# Changing a nanobody against a DUF2577 domain-containing protein

The target was a DUF2577 domain-containing protein from Bacillaceae.

Target sequence: MRHVPGEKSDPFSDFAKMIKKTGHNKDVTLAFGIVTKTDPLTVKLDDTGLETSTLVPLGHLLPAYYPAHIIFNDSLGQREASIMIDNELDQNDRVAVIYDDTDNKITGFILDKVEV

Starting nanobody, numbered sequentially rather than by an antibody scheme: DVQLVESGGGLVQPGGSLRLSCAASGFTFSSKIMGWFRQAPGKEREFIGAISRRSGVAYYAISERGRFTISRDNSKNTLYLQMNSLRPEDTAVYYCAAAKNKNIYTFLEDNIEYWGQGTLVTVSS

Modelled complex:
């Protein structure tokens, strides 16, 4: 009987590799965190305890102005105004995030503030 | 005690430039949307523009046509108004203003929590 040393295919190992490969999707994590700093914007992730400044807030968390028709029920009557909305995050805000931790790099987005 | 103290006003010739400053104290400056108003003699106080709390996003009344620039330095608790290409119709008392709401600025006076005392700008040859 002759046995040649080398790489050996194990049916369970091959099956496990196939399940891993077939079941693999992008590792995207939904998590919660808390804003610890605002300059730079830094979030401590609840699931890992790590702080990161690499998350990008979605656009509604940036300041914007809007034309508006505002009705005041006061002695001045109906008045029109434009509105600046500044939803920038503050220290201690609770946030929902989605991120990818591939290659030890956290990349992702801050989706919104959440109620605690 | 809250104070907003404007400075840098004065007499300037048409076409000239001025930089107004507003020094803030007695509140957390970086938590407030800040703005500028002006009041020409015999006229109602009018809105010039506002700036976000931290990211430096500014909105301007359309009548200014890019002549004015609002900025802020939160490390110095100071709001600025750079005015270029000044015209005689820019003659007014200029007021620094802090919004009541942290996240919302309407351009109406009843949304203003704190007013400065004003600085006079006179544009005349």
């Amino acid at each position: 009987m002759r046995h040649v040393p080398g790489e050996k295919s194990d049916p369970f190992s091959d099956f496990a590799k196939m399940i891993k490969k077939t079941g693999h999707n992008k590792d995207v994590t939904l998590a919660f965190g808390i804003v610890t700093k605002t300059d730079p914007l830094t979030v401590k992730l609840d699931d890992t305890g790590l702080e990161t400044s690499t998350l990008v807030p979605l656009g509604h968390l940036l300041p914007a102005y809007y034309p508006a028709h505002i009705i005041f029920n006061d002695s001045l009557g109906q008045r029109e105004a434009s509105i600046m909305i500044d939803n920038e995050l503050d220290q201690n805000d609770r946030v929902a995030v989605i991120y990818d931790d591939t290659d030890n790099k956290i990349t992702g987005f801050i989706l919104d503030k959440v109620e605690v | 005690d809250v104070q907003l103290v404007e400075s840098g006003g004065g007499l300037v010739q048409p076409g000239g430039s001025l930089r107004l400053s507003c020094a803030a104290s007695g509140f957390t400056f970086s938590s407030k949307i800040m703005g500028w108003f002006r009041q020409a003699p015999g006229k109602e106080r009018e809105f010039i523009g506002a700036i976000s709390r931290r990211s430096g996003v500014a909105y301007y009344a359309i009548s200014e046509r890019g002549r004015f620039t609002i900025s802020r330095d939160n490390s110095k608790n100071t709001l600025y108004l750079q005015m270029n290409s000044l015209r005689p119709e820019d003659t007014a008392v200029y007021y620094c203003a802090a919004a009541k709401n942290k996240n919302i600025y309407t351009f109406l006076e009843d949304n203003i929590e704190y007013w400065g005392q004003g600085t006079l700008v006179t544009v005349s040859s």

All structures and binding effects described here were predicted by computation, and none was measured.

## Step 1: Arg54→Gly and Tyr105→Phe

Arg54→Gly in CDR2 and Tyr105→Phe in CDR3 left predicted binding about the same as that of the template, the best design so far, which was initially the starting nanobody.

Binder Arg54 had rested against target Thr38, hydrogen-bonded to the Leu89 backbone and formed a salt bridge with Asp90. Glycine lost these contacts but kept a backbone hydrogen bond to target Glu88. Phe105 likewise kept its backbone bond to target Met84, while binder Phe107 shifted from target Ser82 to Arg79 and Ala81. The arginine side chain therefore seemed less important than its contacts suggested. Neither change was kept.

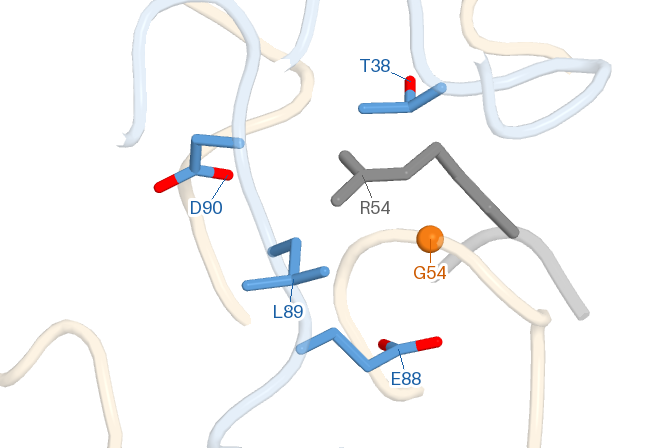
Arg54→Gly, with the old side chain in gray, the new residue in orange and target Thr38, Glu88, Leu89 and Asp90 in blue. Throughout, dashed lines are the polar contacts of just the one model drawn; the text follows the consensus of the predictions, so the two can differ.

## Step 2: Ile51→Glu and Arg54→His

With Ile51→Glu and Arg54→His, both in CDR2, predicted binding was essentially unchanged.

Binder residue 51 only grazed target Met84 in either form, which may explain why a new charge was tolerated. His54 still lay against target Thr38, added packing against Glu88 and replaced the Asp90 salt bridge with a hydrogen bond. The template stayed as it was.

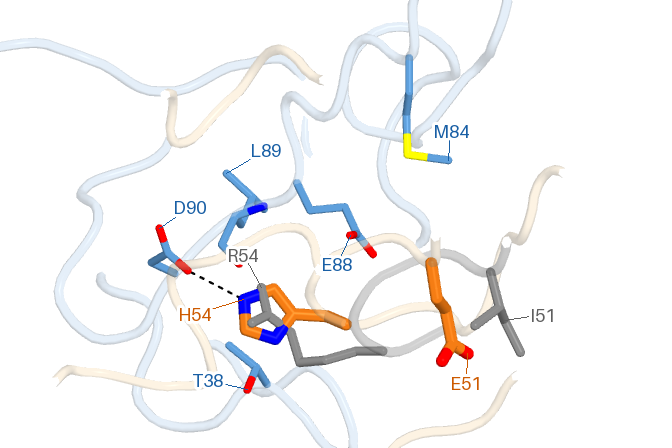
Arg54→His and Ile51→Glu, with target Thr38, Met84, Glu88, Leu89 and Asp90.

## Step 3: Tyr59→Phe and Tyr105→Lys

Combining Tyr59→Phe in CDR2 with Tyr105→Lys in CDR3 reduced predicted binding.

In the template, Tyr59 lay against target Tyr65 and Ser82, and Tyr105 paired its backbone with that of target Met84. The variant could not be placed reliably on the target, so its contacts were unknown. Either the missing hydroxyl at 59 or the charged side chain at 105 could have been responsible, and the pair was discarded.

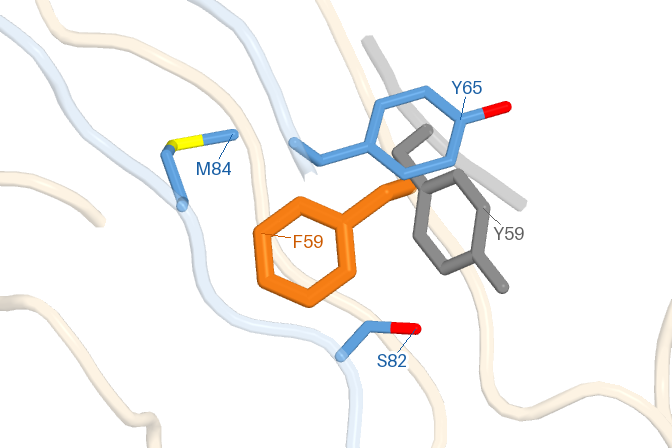
Tyr59→Phe beside target Tyr65, Ser82 and Met84.

## Step 4: Ser52→Ile and Arg53→Leu

The adjacent CDR2 changes Ser52→Ile and Arg53→Leu were predicted to diminish binding sharply.

Binder Ser52 had sat against target Pro63, while Arg53 had formed salt bridges with target Asp86 and Asp90 and hydrogen bonds to the backbone of that acidic loop. No dependable binding arrangement emerged for the variant. A leucine side chain cannot make those polar contacts, and isoleucine may have crowded the space that serine occupied, but the two effects could not be separated. Both changes were dropped.

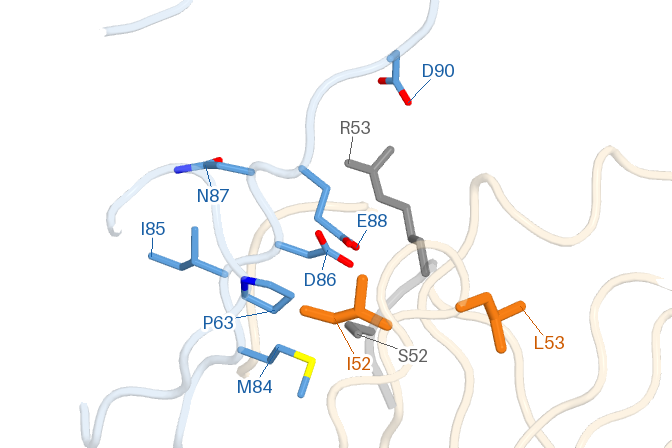
Arg53→Leu and Ser52→Ile, laid onto the template's pose, with target Pro63, Met84, Asp86, Glu88 and Asp90.

## Step 5: Tyr59→Phe

On its own, Tyr59→Phe left predicted binding about unchanged.

The ring kept its contacts with target Tyr65 and Ser82 and also reached Met84, so the hydroxyl appeared dispensable. This pointed to Lys105 as the likely cause of the loss in step 3, although an effect of the combination remained possible. The template retained Tyr59.

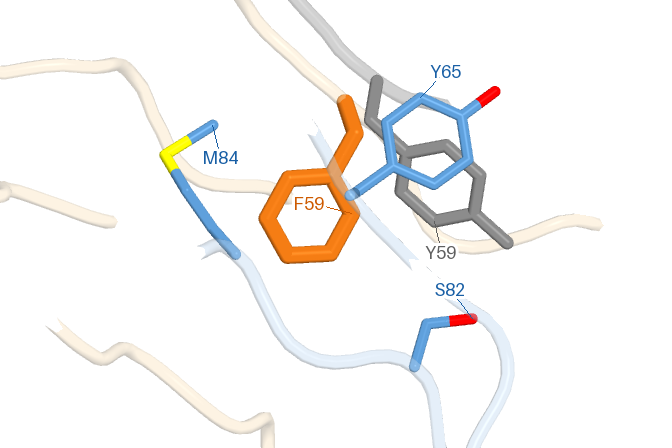
Tyr59→Phe with target Tyr65, Ser82 and Met84.

## Step 6: Ile33→Asn and Phe107→Arg

A variant carrying Ile33→Asn in CDR1 and Phe107→Arg in CDR3 scored below the template in predicted binding.

Binder Ile33 had leaned on target Asp86, and binder Phe107 on target Ser82. The new complex was too uncertain for its contacts to be read. Both changes exchanged a hydrophobic side chain for a polar or charged one, which is costly to bury without a bonding partner. That was a plausible explanation, but neither change could be blamed individually, and neither was kept.

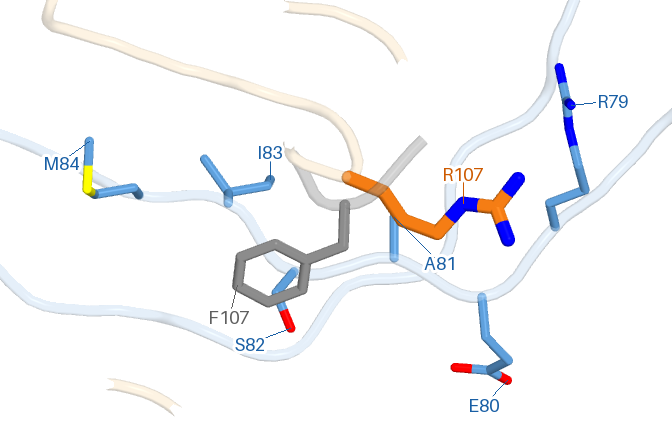
Phe107→Arg beside the target stretch from Arg79 to Met84.

## Step 7: Val57→Thr

Val57→Thr in CDR2 made no appreciable difference to predicted binding.

Threonine has nearly the shape of valine, with a hydroxyl in place of a methyl group, and it rested on target Pro63 just as valine had. Similar shape was apparently enough. Val57 remained in the template.

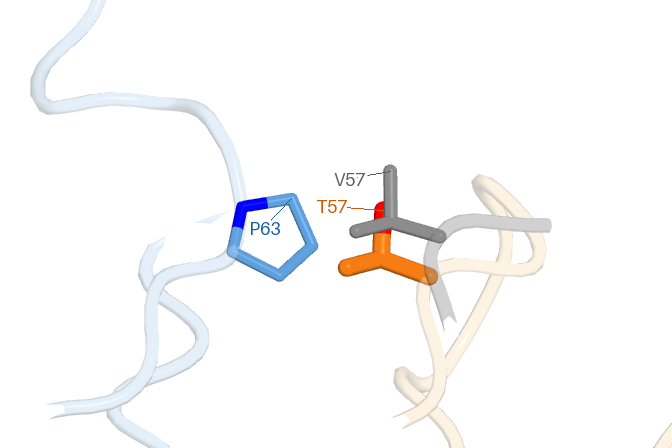
Val57→Thr next to target Pro63.

## Step 8: Asn103→His and Tyr105→Val

After the CDR3 changes Asn103→His and Tyr105→Val, predicted binding stayed roughly level.

His103 reproduced the asparagine's hydrogen bonds to the backbone of target Asp86, and Val105 preserved the backbone pairing with target Met84. Main-chain bonds can survive a change of side chain as long as the loop holds its shape, which probably accounted for the tolerance. The changes were not carried forward.

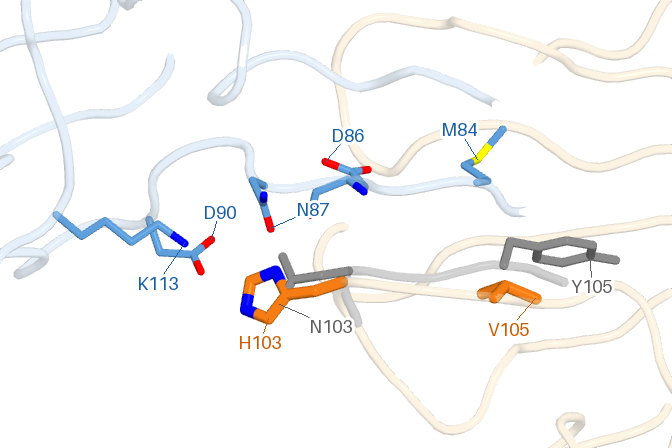
Asn103→His and Tyr105→Val, with target Met84, Asp86, Asn87, Asp90 and Lys113.

## Step 9: Ser55→Thr

Predicted binding was effectively unchanged by Ser55→Thr in CDR2.

Both residues hydrogen-bonded to target Glu88 through backbone and side chain, although threonine packed against Glu88 where serine had touched target Pro63. The shared hydroxyl probably made them interchangeable. Serine was retained.

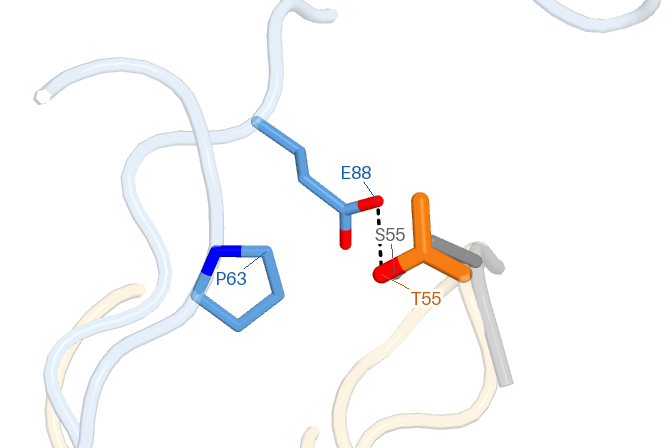
Ser55→Thr with target Pro63 and Glu88.

## Step 10: Arg53→Lys

Arg53→Lys in CDR2 improved predicted binding, and the variant became the template.

Lysine kept the salt bridge with target Asp90 but gave up the one with Asp86, along with a hydrogen bond to the Asp86 backbone. In return it packed against target Glu88 and bonded to it through its own backbone. Binder Phe107 also gained contact with target Ala81. The slimmer side chain may have fitted the acidic loop better while still supplying a positive charge, so fit seemed to matter more than an extra salt bridge.

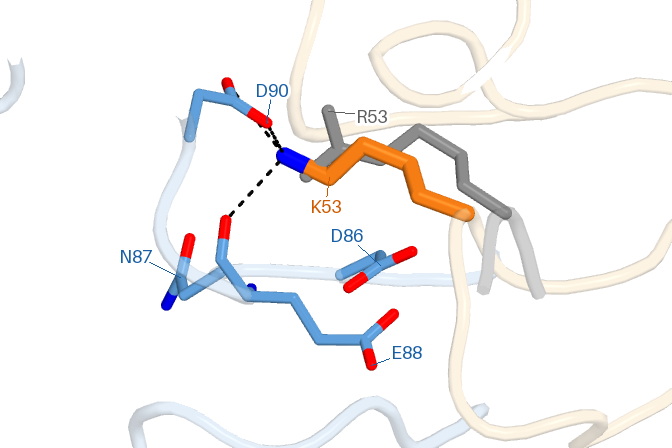
Arg53→Lys with target Asp86, Asn87, Glu88 and Asp90.

## Step 11: Arg54→Tyr and Tyr59→His

Adding Arg54→Tyr and Tyr59→His to the Lys53 template left predicted binding much the same.

Tyr54 lay against target Thr38, Glu88 and Asp90, with a hydrogen bond to Asp90 replacing the salt bridge. His59 held on to target Tyr65 but lost Ser82, and nearby CDR2 residues shed some packing. Position 54 had now accepted glycine, histidine and tyrosine, always alongside another change, suggesting that its charge was optional. The pair was not adopted.

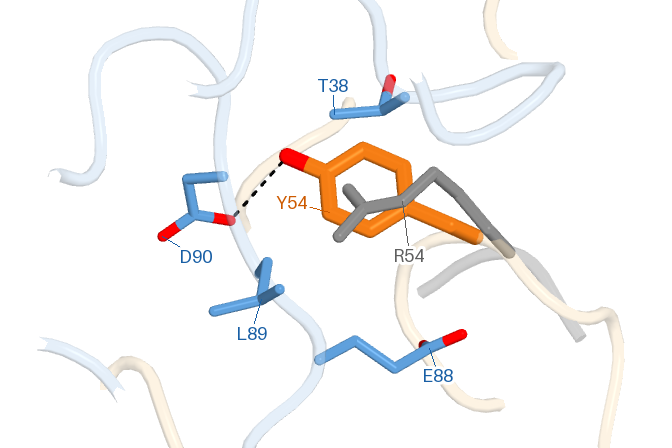
Arg54→Tyr with target Thr38, Glu88, Leu89 and Asp90.

## Step 12: Tyr105→Phe and Phe107→Pro

Together, Tyr105→Phe and Phe107→Pro in CDR3 were predicted to boost binding, and both entered the template.

In the Lys53 design, Phe107 had touched target Ile70, Phe72, Arg79 and Ala81. Proline kept only Ile70 and Ala81, while Phe105 maintained the backbone bond to target Met84. The gains lay elsewhere: binder Tyr59 reached target Ile83 and hydrogen-bonded to the Ser82 backbone, and binder Ile104 met target Ile85.

Proline restricts the backbone and may have settled CDR3 along this target strand. Phe105 had brought no evident gain in step 1, which hinted at a role for proline, but neither change was tested alone.

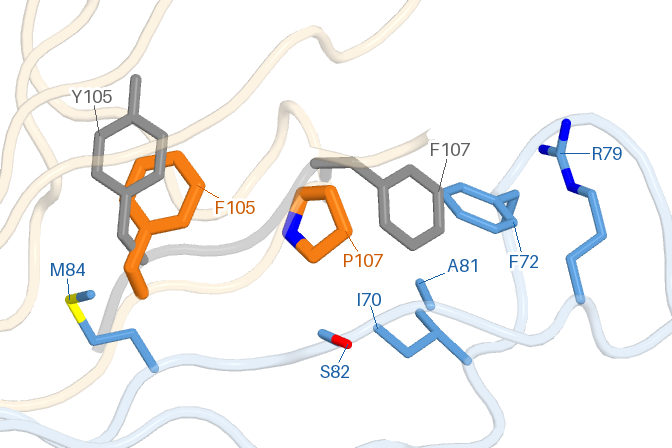
Phe107→Pro and Tyr105→Phe, with target Ile70, Phe72, Arg79, Ala81, Ser82 and Met84.

## Step 13: Ser52→Gly

Ser52→Gly in CDR2 greatly reduced predicted binding.

Serine had been tucked against target Pro63 and Met84, whereas glycine made only glancing contact with Met84, Asp86 and Glu88. Binder Val57 also lost target Tyr65, and binder Tyr59 lost target Ile83. Removing the side chain probably left a gap and made CDR2 more flexible, loosening its neighbors. Ser52 stayed in the template.

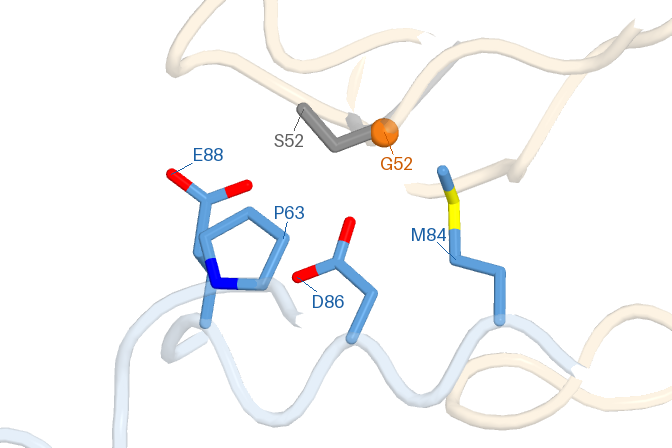
Ser52→Gly with target Pro63, Met84, Asp86 and Glu88.

## Step 14: Ile33→Leu and Tyr59→Met

With Ile33→Leu in CDR1 and Tyr59→Met in CDR2, the design scored above the template in predicted binding and replaced it.

Leu33 lay against target Asp86 as isoleucine had. Met59 covered the same target residues as tyrosine, namely Tyr65, Ser82, Ile83 and Met84, without the hydrogen bond to the Ser82 backbone. Binder Ser52 lost its contact with target Met84, as did binder Ile104 with target Ile85. The contacts therefore did not explain the gain. Flexible methionine or differently branched leucine may have fitted more comfortably, but the credit belonged to the pair.

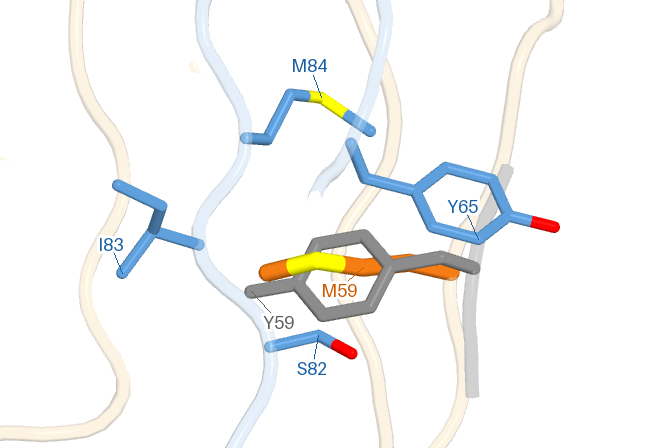
Tyr59→Met with target Tyr65, Ser82, Ile83 and Met84.

## Step 15: Val57→Ile and Thr106→Ile

Val57→Ile in CDR2 and Thr106→Ile in CDR3 left predicted binding practically unchanged.

Residue 57 still touched target Pro63 and Tyr65, and residue 106 still touched target Ile83. The larger hydrophobic side chains found no new partners, which may be why they added nothing. Neither was kept.

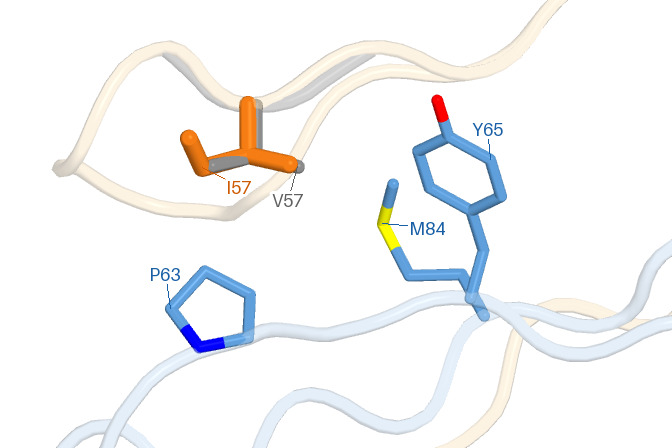
Val57→Ile with target Pro63, Tyr65 and Met84.

## The resulting design

The best design was the template from step 14, carrying Ile33→Leu, Arg53→Lys, Tyr59→Met, Tyr105→Phe and Phe107→Pro. It scored far above the starting nanobody in predicted binding, although confidence in its modelled interface was only moderate.

Final sequence: DVQLVESGGGLVQPGGSLRLSCAASGFTFSSKLMGWFRQAPGKEREFIGAISKRSGVAMYAISERGRFTISRDNSKNTLYLQMNSLRPEDTAVYYCAAAKNKNIFTPLEDNIEYWGQGTLVTVSS

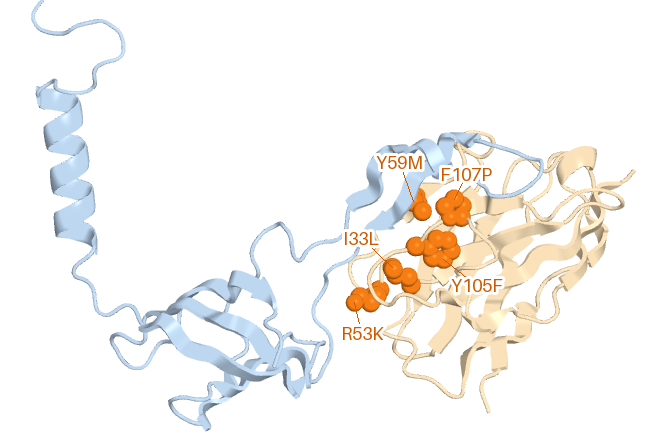
The final complex, with the target in pale blue, the binder in pale orange and the side chains that differ from the start as orange spheres.

## What this target wants from a binder

The predictions favored a binder that met two kinds of target surface. At the acidic loop containing Asp86, Glu88 and Asp90, they preferred lysine over arginine at binder position 53, the only gain traced to a single change. Serine or threonine at 55 supplied a hydroxyl for target Glu88, while position 54 accepted varied side chains. Binder Lys102 also paired with target Asp90 but was never varied.

At the more hydrophobic surface formed by target Pro63, Tyr65, Ile70 and the Ala81 to Ile85 strand, the predictions favored keeping serine at binder position 52 and packing uncharged side chains nearby. Met59 was favored together with Leu33, and Pro107 together with Phe105. Binder positions 103 and 105 bonded backbone to backbone with target Asp86 and Met84, and accepted histidine and valine respectively. Extra bulk at 57 and 106 offered no predicted benefit.

The changes to avoid, by these predictions, were above all glycine at 52 and the combination of Ile52 with Leu53, followed by Asn33 with Arg107 and, probably, lysine at 105.